Engineer: How does a small helical binder cover a greasy protein surface that is bordered by charged side chains? The target is a metallopeptidase family protein from Bacillota.

Target sequence: MNNFPSIDEVHDILDEIAQEIPDVFFKELNQGILLLPEHKLHFESRTRDKLYIMGEYRKSITGRQIIMYYGSFERLYKGMSKERLYEKLKDTLLHEFTHHLESLAGEVGLEVKDSKDLRKYRNRLT

Starting minibinder, 74 residues: NLYSKYFNESLNYFLKIMKKILKRVQKKITNKERITKLLDLFEEMAKEVKKEKDVDKEDVKEVLELIEEIRKKL

In silico complex, binder last:
């Protein structure tokens, strides 16, 4: 048995979560929410203390998008109940929407922090 | 309900970010047309958040008040 939902199952969970978010929050998020199969490690990640990047907000010439890294969730939350995974996906997604607010503020000429404040989690070690 | 608690906590954080942004706009009015669009959008978002259970109603009120204060300066 696979100990983690498939990427298609996680996609369905994310669609369900997205339907709970008011439509106005998606304004100017023209590229939507993208679920990528890969994982991503933060540059401060260590072999015994991995630091996974779970989600990311991007703005480019083609628009704005939220990225969720399936491989990071799979590796960090292997064996986690679907109920707990649902809440972790929702928490990460809503965090990325705060960056959307900051990007929208950038349109009015405010100095937006250029640090890439990626949604990330430390793998637990004893 | 555990799932609704986490959603509301995220919305409360969302409100705090909106307040922070609005306070910065209040201190430096730059482009009236773009600021008007931002205020209209933030107002709509705050009103939607207000509909949710257990969101911080005082933060919603503060967001809406900041929006009106900024509009008076435009």
């Amino acid at each position: 048995m696979n100990n983690f939902p498939s990427i298609d199952e996680v996609h369905d969970i994310l669609d369900e979560i997205a339907q709970e978010i008011p439509d106005v929050f998606f304004k100017e998020l023209n590229q939507g929410i993208l679920l990528l199969p890969e994982h991503k490690l933060h540059f401060e990640s260590r072999t015994r203390d991995k630091l996974y990047i779970m989600g990311e907000y991007r703005k480019s010439i083609t628009g704005r998008q939220i990225i969720m890294y399936y491989g990071s969730f799979e590796r960090l939350y292997k064996g986690m109940s679907k109920e707990r995974l649902y809440e972790k996906l929702k928490d990460t997604l809503l965090h990325e929407f705060t960056h959307h607010l900051e990007s929208l503020a950038g349109e009015v000429g405010l100095e937006v922090k250029d640090s890439k404040d990626l949604r990330k989690y430390r793998n637990r070690l004893t | 309900n555990l799932y609704s608690k986490y959603f509301n906590e995220s919305l409360n954080y969302f409100l705090k970010i909106m307040k922070k942004i609005l306070k910065r706009v209040q201190k430096k009015i730059t482009n009236k047309e773009r600021i008007t669009k931002l205020l209209d959008l933030f107002e709509e978002m705050a009103k939607e958040v207000k509909k949710e259970k257990d969101v911080d109603k005082e933060d919603v009120k503060e967001v809406l008040e900041l929006i009106e204060e900024i509009r008076k300066k435009l």

Analyst: All structures and outcomes here are computed predictions, with no experimental measurement behind them. The binder lays its first two helices over the target's F25, L94, F97, L101, L104 and V108, a nonpolar stretch edged by residues such as K27, K90 and E107.

Engineer: The first round is L2P+L11I, in helix 1. What happens?

Analyst: Predicted affinity is essentially unchanged. Position 2 has no stable contact with either side chain, while position 11 trades the target's F25 for P22. Binder F7 also leaves target K90, and binder E48 leaves P22. The starting design stays.

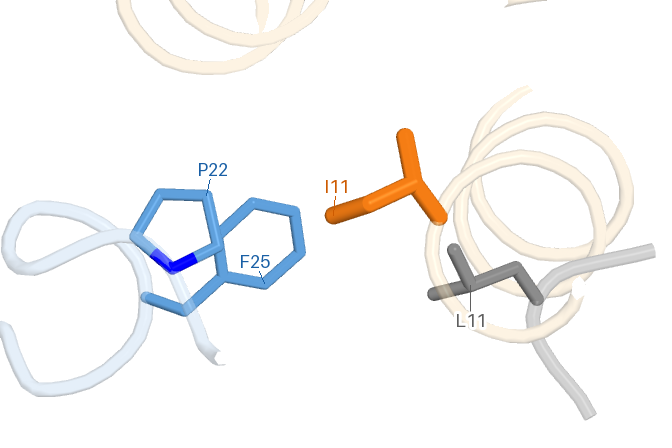
L11I beside target P22 and F25, with the old side chain gray, the new one orange and target residues blue. Throughout, dashed lines are the polar contacts of just the one model drawn; some don't hold up in repeat predictions, and the text doesn't count them.

Engineer: What about I35L+E48Y, in helix 2?

Analyst: The pair is predicted to be very damaging and is dropped. I35 originally rests against target V108, and E48 against target P22. The variant has no reliable placement, so contacts cannot show which replacement is responsible.

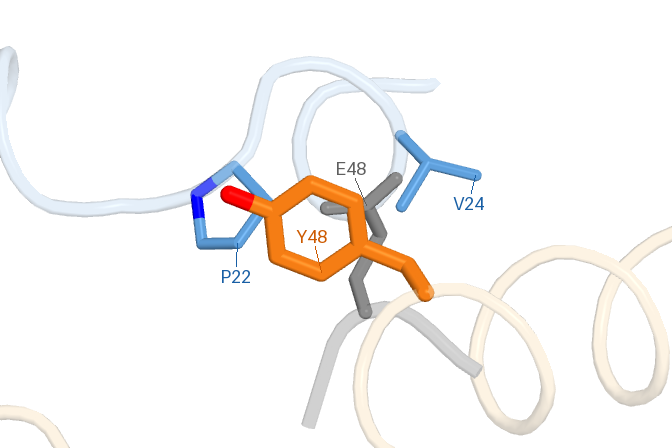
E48Y with target P22 and V24.

Engineer: And S10Q+R24E, in helix 1?

Analyst: Predicted affinity decreases sharply. In the starting design, which stays, S10 sits against target L94 and R24 hydrogen-bonds to the backbone of target E111. Glutamine may be too bulky, and glutamate cannot donate that bond, but the variant's position is too uncertain to confirm either idea.

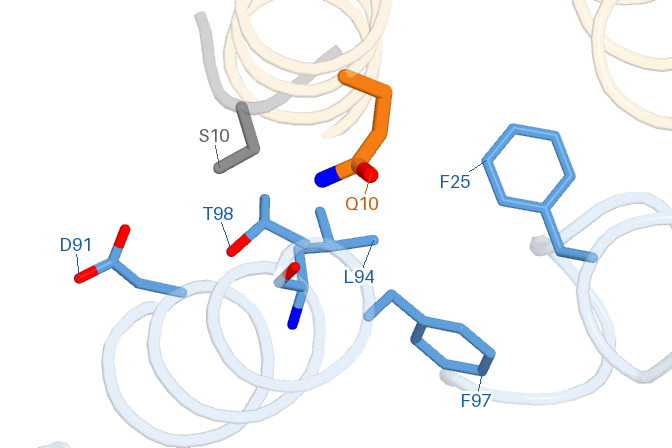
S10Q laid onto the earlier pose, near target D91, L94 and T98.

Engineer: How does I21M+I35L fare?

Analyst: It is predicted to be very harmful and is discarded. I21, in helix 1, fits against target L101 and A105, and I35 meets target V108. No dependable pose emerges afterward. I35L has now appeared in two poor variants, though never alone.

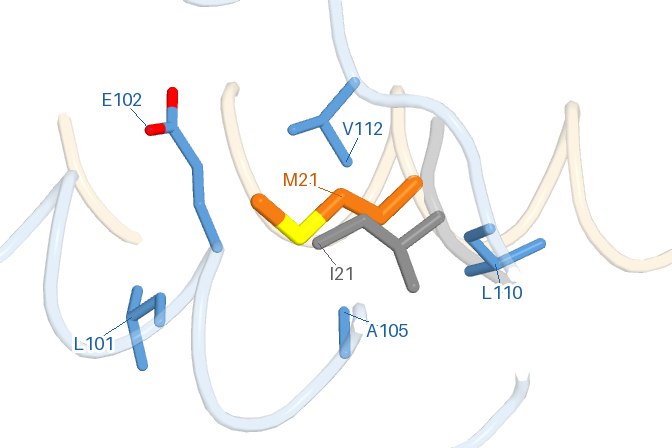
I21M among target L101, A105, L110 and V112.

Engineer: What does Y13F+F14H do in helix 1?

Analyst: Predicted affinity decreases, so neither is kept. Position 13 still touches target T98. Histidine at 14 retains target F25, T98 and L101 but loses F97. A polar ring probably suits this oily patch less well, although removing the tyrosine hydroxyl could contribute.

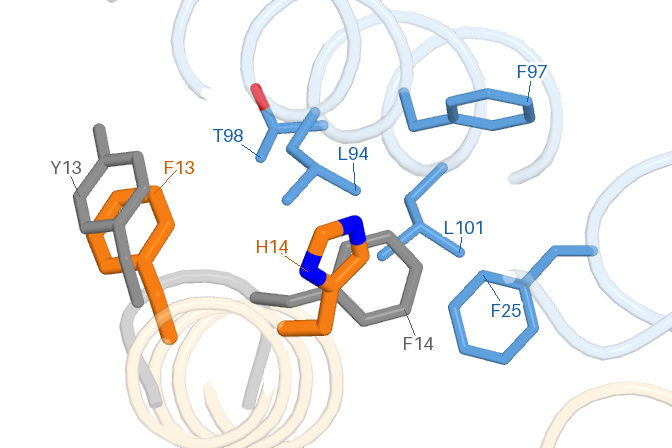
F14H and Y13F with target F25, F97, T98 and L101.

Engineer: And S10A+L41H?

Analyst: This is predicted to be highly damaging and is set aside. S10 lies against target L94, and L41, in helix 2, against target K27 and L104. Histidine may be a poor substitute for leucine's hydrocarbon surface, but the variant cannot be placed with confidence.

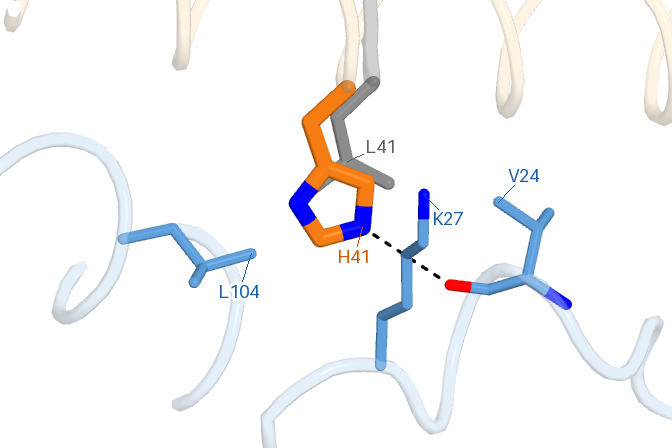
L41H near target V24, K27 and L104.

Engineer: What comes of L41D+E48F?

Analyst: There is a large decrease in predicted affinity, and the start remains the best design so far. What replaces the contacts with target K27, L104 and P22 is unclear, because the pose is unreliable. Both polar replacements at 41 fare badly, as do both aromatic ones at 48, but none is isolated.

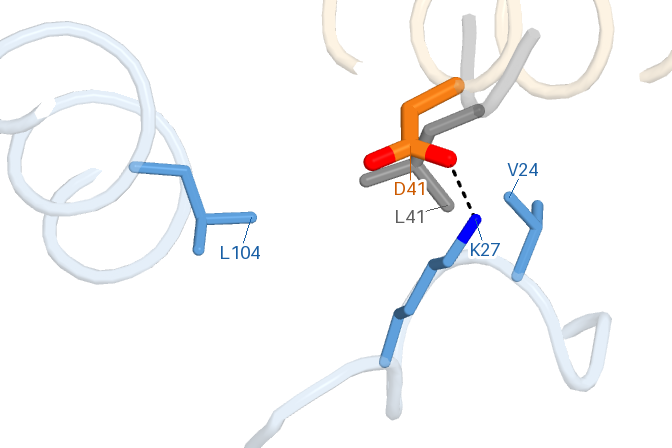
L41D near target V24, K27 and L104.

Engineer: What about R34K+E52M?

Analyst: Predicted affinity increases greatly, making this the best design so far. R34, in helix 2, hydrogen-bonds to the backbone of target E107 and leans on V108, whereas lysine only grazes them. In a loop, E52 has no lasting contact, but methionine settles against target P22. Covering that nonpolar ring plausibly explains the gain, though the replacements are not separated.

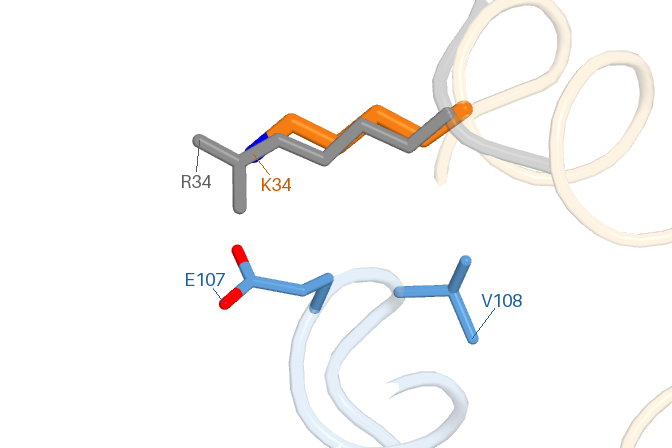
R34K beside target E107 and V108.

Engineer: Building on that design, what does F7L+S10L do?

Analyst: It is predicted to be severely harmful and is not kept. F7 covers target K90 and L94, while leucine there finds no stable partner. S10, which in this design hydrogen-bonds to target D91 and touches L94, becomes a leucine contacting target F25, F97, T98 and L101. The binder shifts and its F14 loses F97, suggesting that the new leucine competes for the same patch.

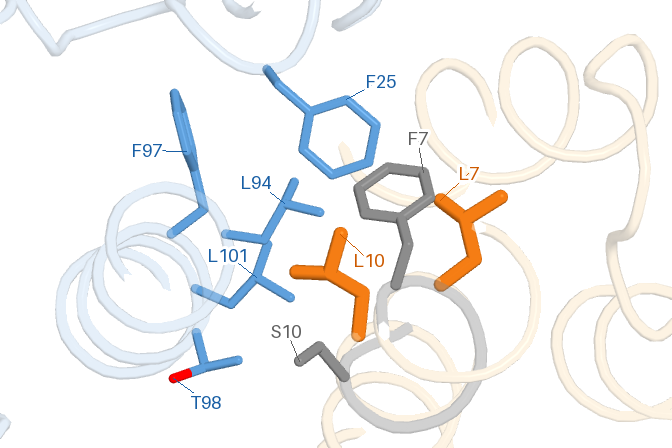
S10L and F7L, with the old binder laid onto the new pose, near target F25, L94, F97, T98 and L101.

Engineer: And L15I+K16R, in helix 1?

Analyst: The pair is predicted to be advantageous and joins R34K+E52M in the best design so far. Neither position holds a consistent target contact before or after, so the contacts do not explain the gain.

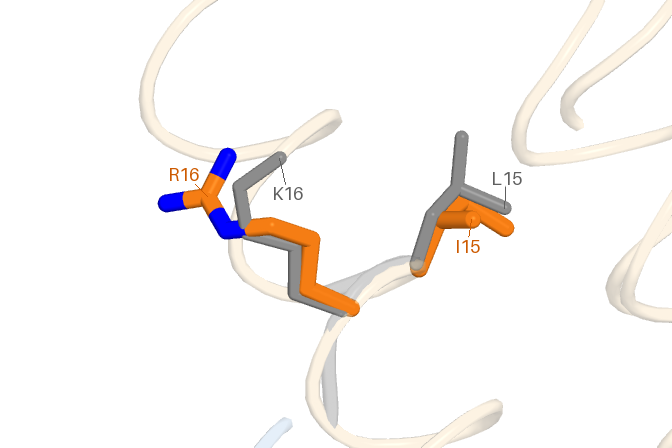
L15I and K16R, with no target residue close enough to draw.

Engineer: How does F7I+E9K fare on that background?

Analyst: Predicted affinity decreases steeply, and the pair is dropped. Isoleucine at 7 keeps target K90 but loses L94, while position 9 stays off the interface. Despite some new contacts elsewhere, binder S10 loses its bond to target D91, and binder L11 leaves L94. The phenylalanine ring may help seat this end of helix 1.

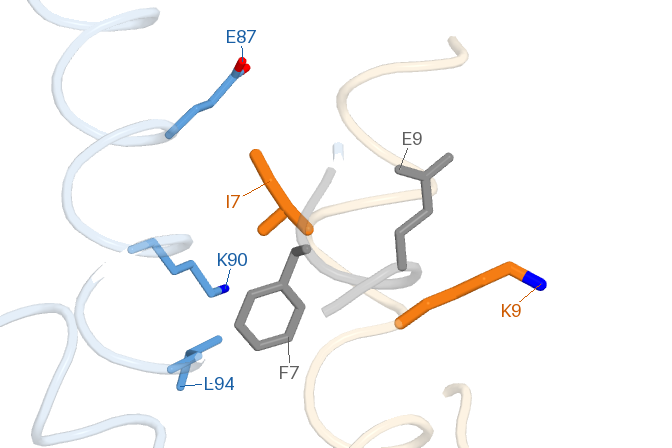
F7I and E9K with target E87, K90 and L94.

Engineer: What about Y13T+N31H?

Analyst: That is predicted to be harmful and is not adopted. In the best design so far, Y13 lies against target H95, T98 and K116 and hydrogen-bonds to D114. Threonine holds none of these, and binder I17 loses target L101. Position 31, in a loop, gains a contact with target V108, which apparently does not compensate.

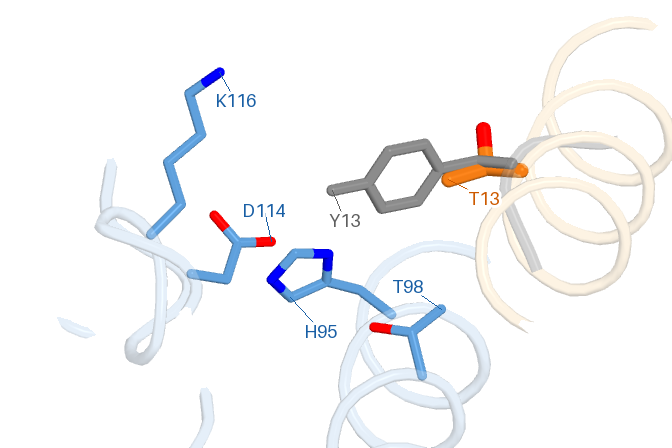
Y13T with target H95, T98, D114 and K116.

Engineer: And Y6A+E9K, in helix 1?

Analyst: These replacements are predicted to be harmless, though with no gain to carry forward. Position 6 only brushes target D91 either way, and position 9 remains uninvolved. That points to F7I as the likelier cause of the loss with F7I+E9K.

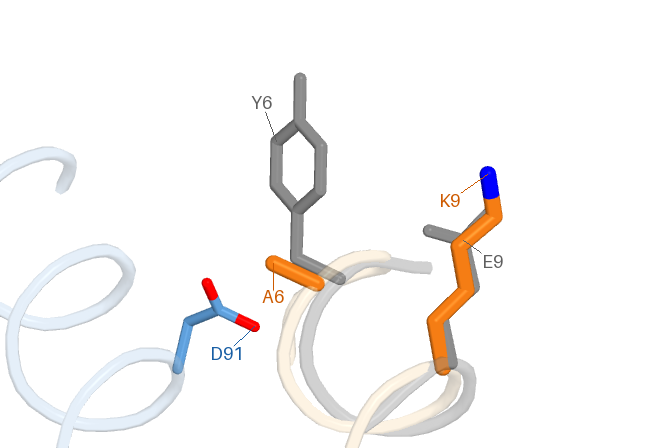
Y6A and E9K with target D91.

Engineer: What happens with Y6A+V49L?

Analyst: Predicted affinity decreases, so the design stays as it is. Position 6 again skims target D91, and position 49, in helix 2, touches target F25 as either valine or leucine. Since Y6A is tolerated in the previous round, V49L is the likelier cause, perhaps because leucine fits the space less well.

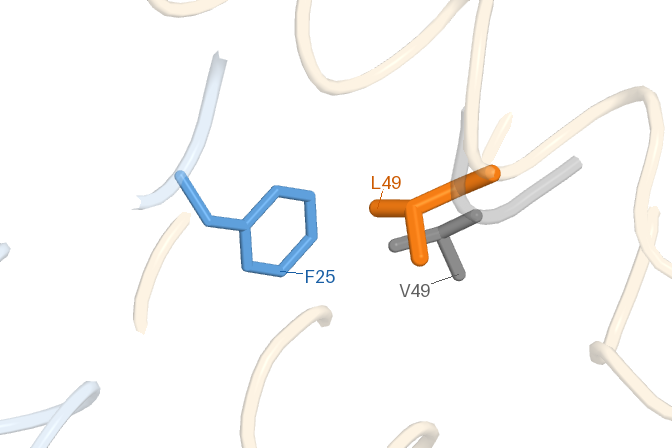
V49L beside target F25.

Engineer: How about F7I+N8Q?

Analyst: It is predicted to be strongly damaging and is discarded. Position 7 moves from target K90 and L94 to E20, while position 8 has no regular partner before or after. Other contacts rearrange, and binder S10 again loses its bond to target D91. Every variant lacking F7 fares much worse, which suggests that its ring matters.

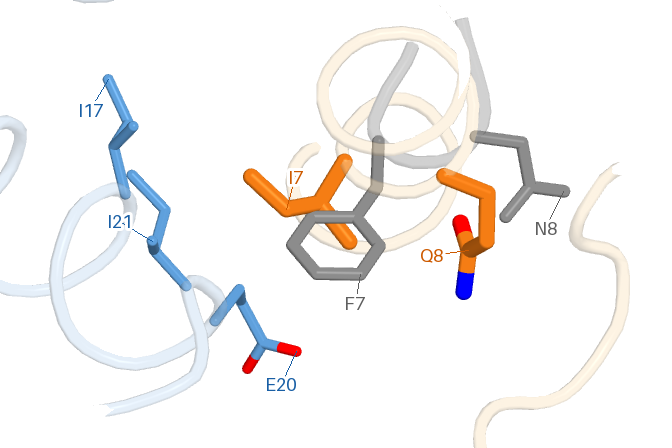
F7I and N8Q, with the old binder laid onto the new pose, near the target's I17, E20 and I21.

Engineer: And Y13T+F14L?

Analyst: The combination is predicted to be tolerated, but does not displace the best design so far. Threonine gives up the tyrosine's contacts and scarcely reaches target T98, while leucine at 14 keeps target F25, F97, T98 and L101. The binder shifts, losing the bond from S10 to target D91 but bringing its M18 onto target F25 and its K34 onto target V108. Those gains may offset the losses, so Y13 does not appear indispensable.

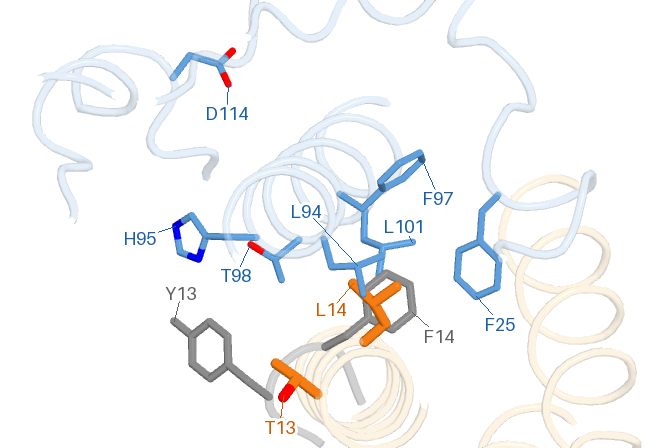
F14L and Y13T with target F25, H95, F97, T98, L101 and D114.

Engineer: What does I35V+K37R do in helix 2?

Analyst: Predicted affinity stays about level, and neither is carried forward. Valine preserves the contact with target V108. Arginine loses the salt bridge that K37 makes with target E28, suggesting that this charge pair contributes little.

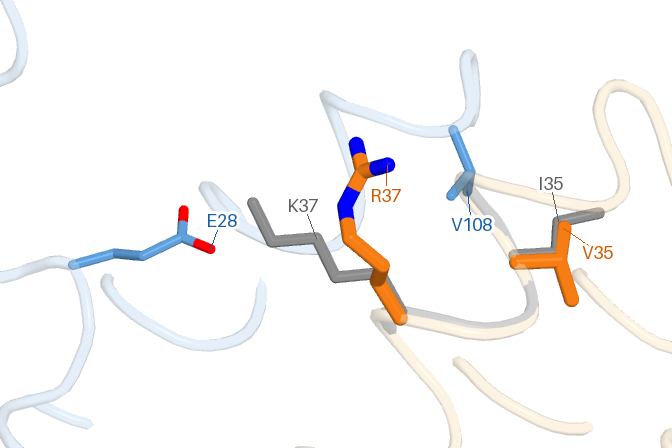
I35V and K37R with target E28 and V108.

Engineer: Which design is best overall?

Analyst: The one carrying L15I+K16R+R34K+E52M. Its predicted affinity is far higher than the start's, and its interface is modelled with confidence.

Final sequence: NLYSKYFNESLNYFIRIMKKILKRVQKKITNKEKITKLLDLFEEMAKEVKKMKDVDKEDVKEVLELIEEIRKKL

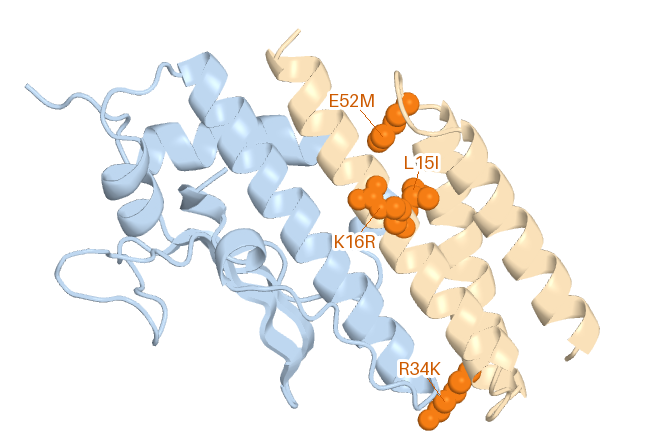
The whole final complex, with the target pale blue, the binder pale orange and side chains that differ from the start as orange spheres.

Engineer: So what does this target want from a binder?

Analyst: The predictions favor a continuous nonpolar face across both helices. On helix 1, that means phenylalanine at 7 over target K90 and L94, and a small serine at 10 that can bond to target D91. Position 14 suits a hydrophobic side chain facing target F25, F97 and L101, either phenylalanine or, alongside Y13T, leucine. Binder I17, M18 and I21 continue the cover over L101, and R24 reaches the target backbone.

On helix 2, they favor isoleucine or valine at 35 against target V108, leucine at 41 against target L104 and valine at 49 against target F25. Methionine at 52, introduced together with lysine at 34, extends the face to target P22.

They disfavor aliphatic replacements at 7, bulk at 10, polar residues at 14 or 41, aromatic rings at 48 and leucine at 35 or 49. Positions 6, 9 and 37 look more forgiving. Because every round pairs two replacements, each of these single-position preferences remains an inference.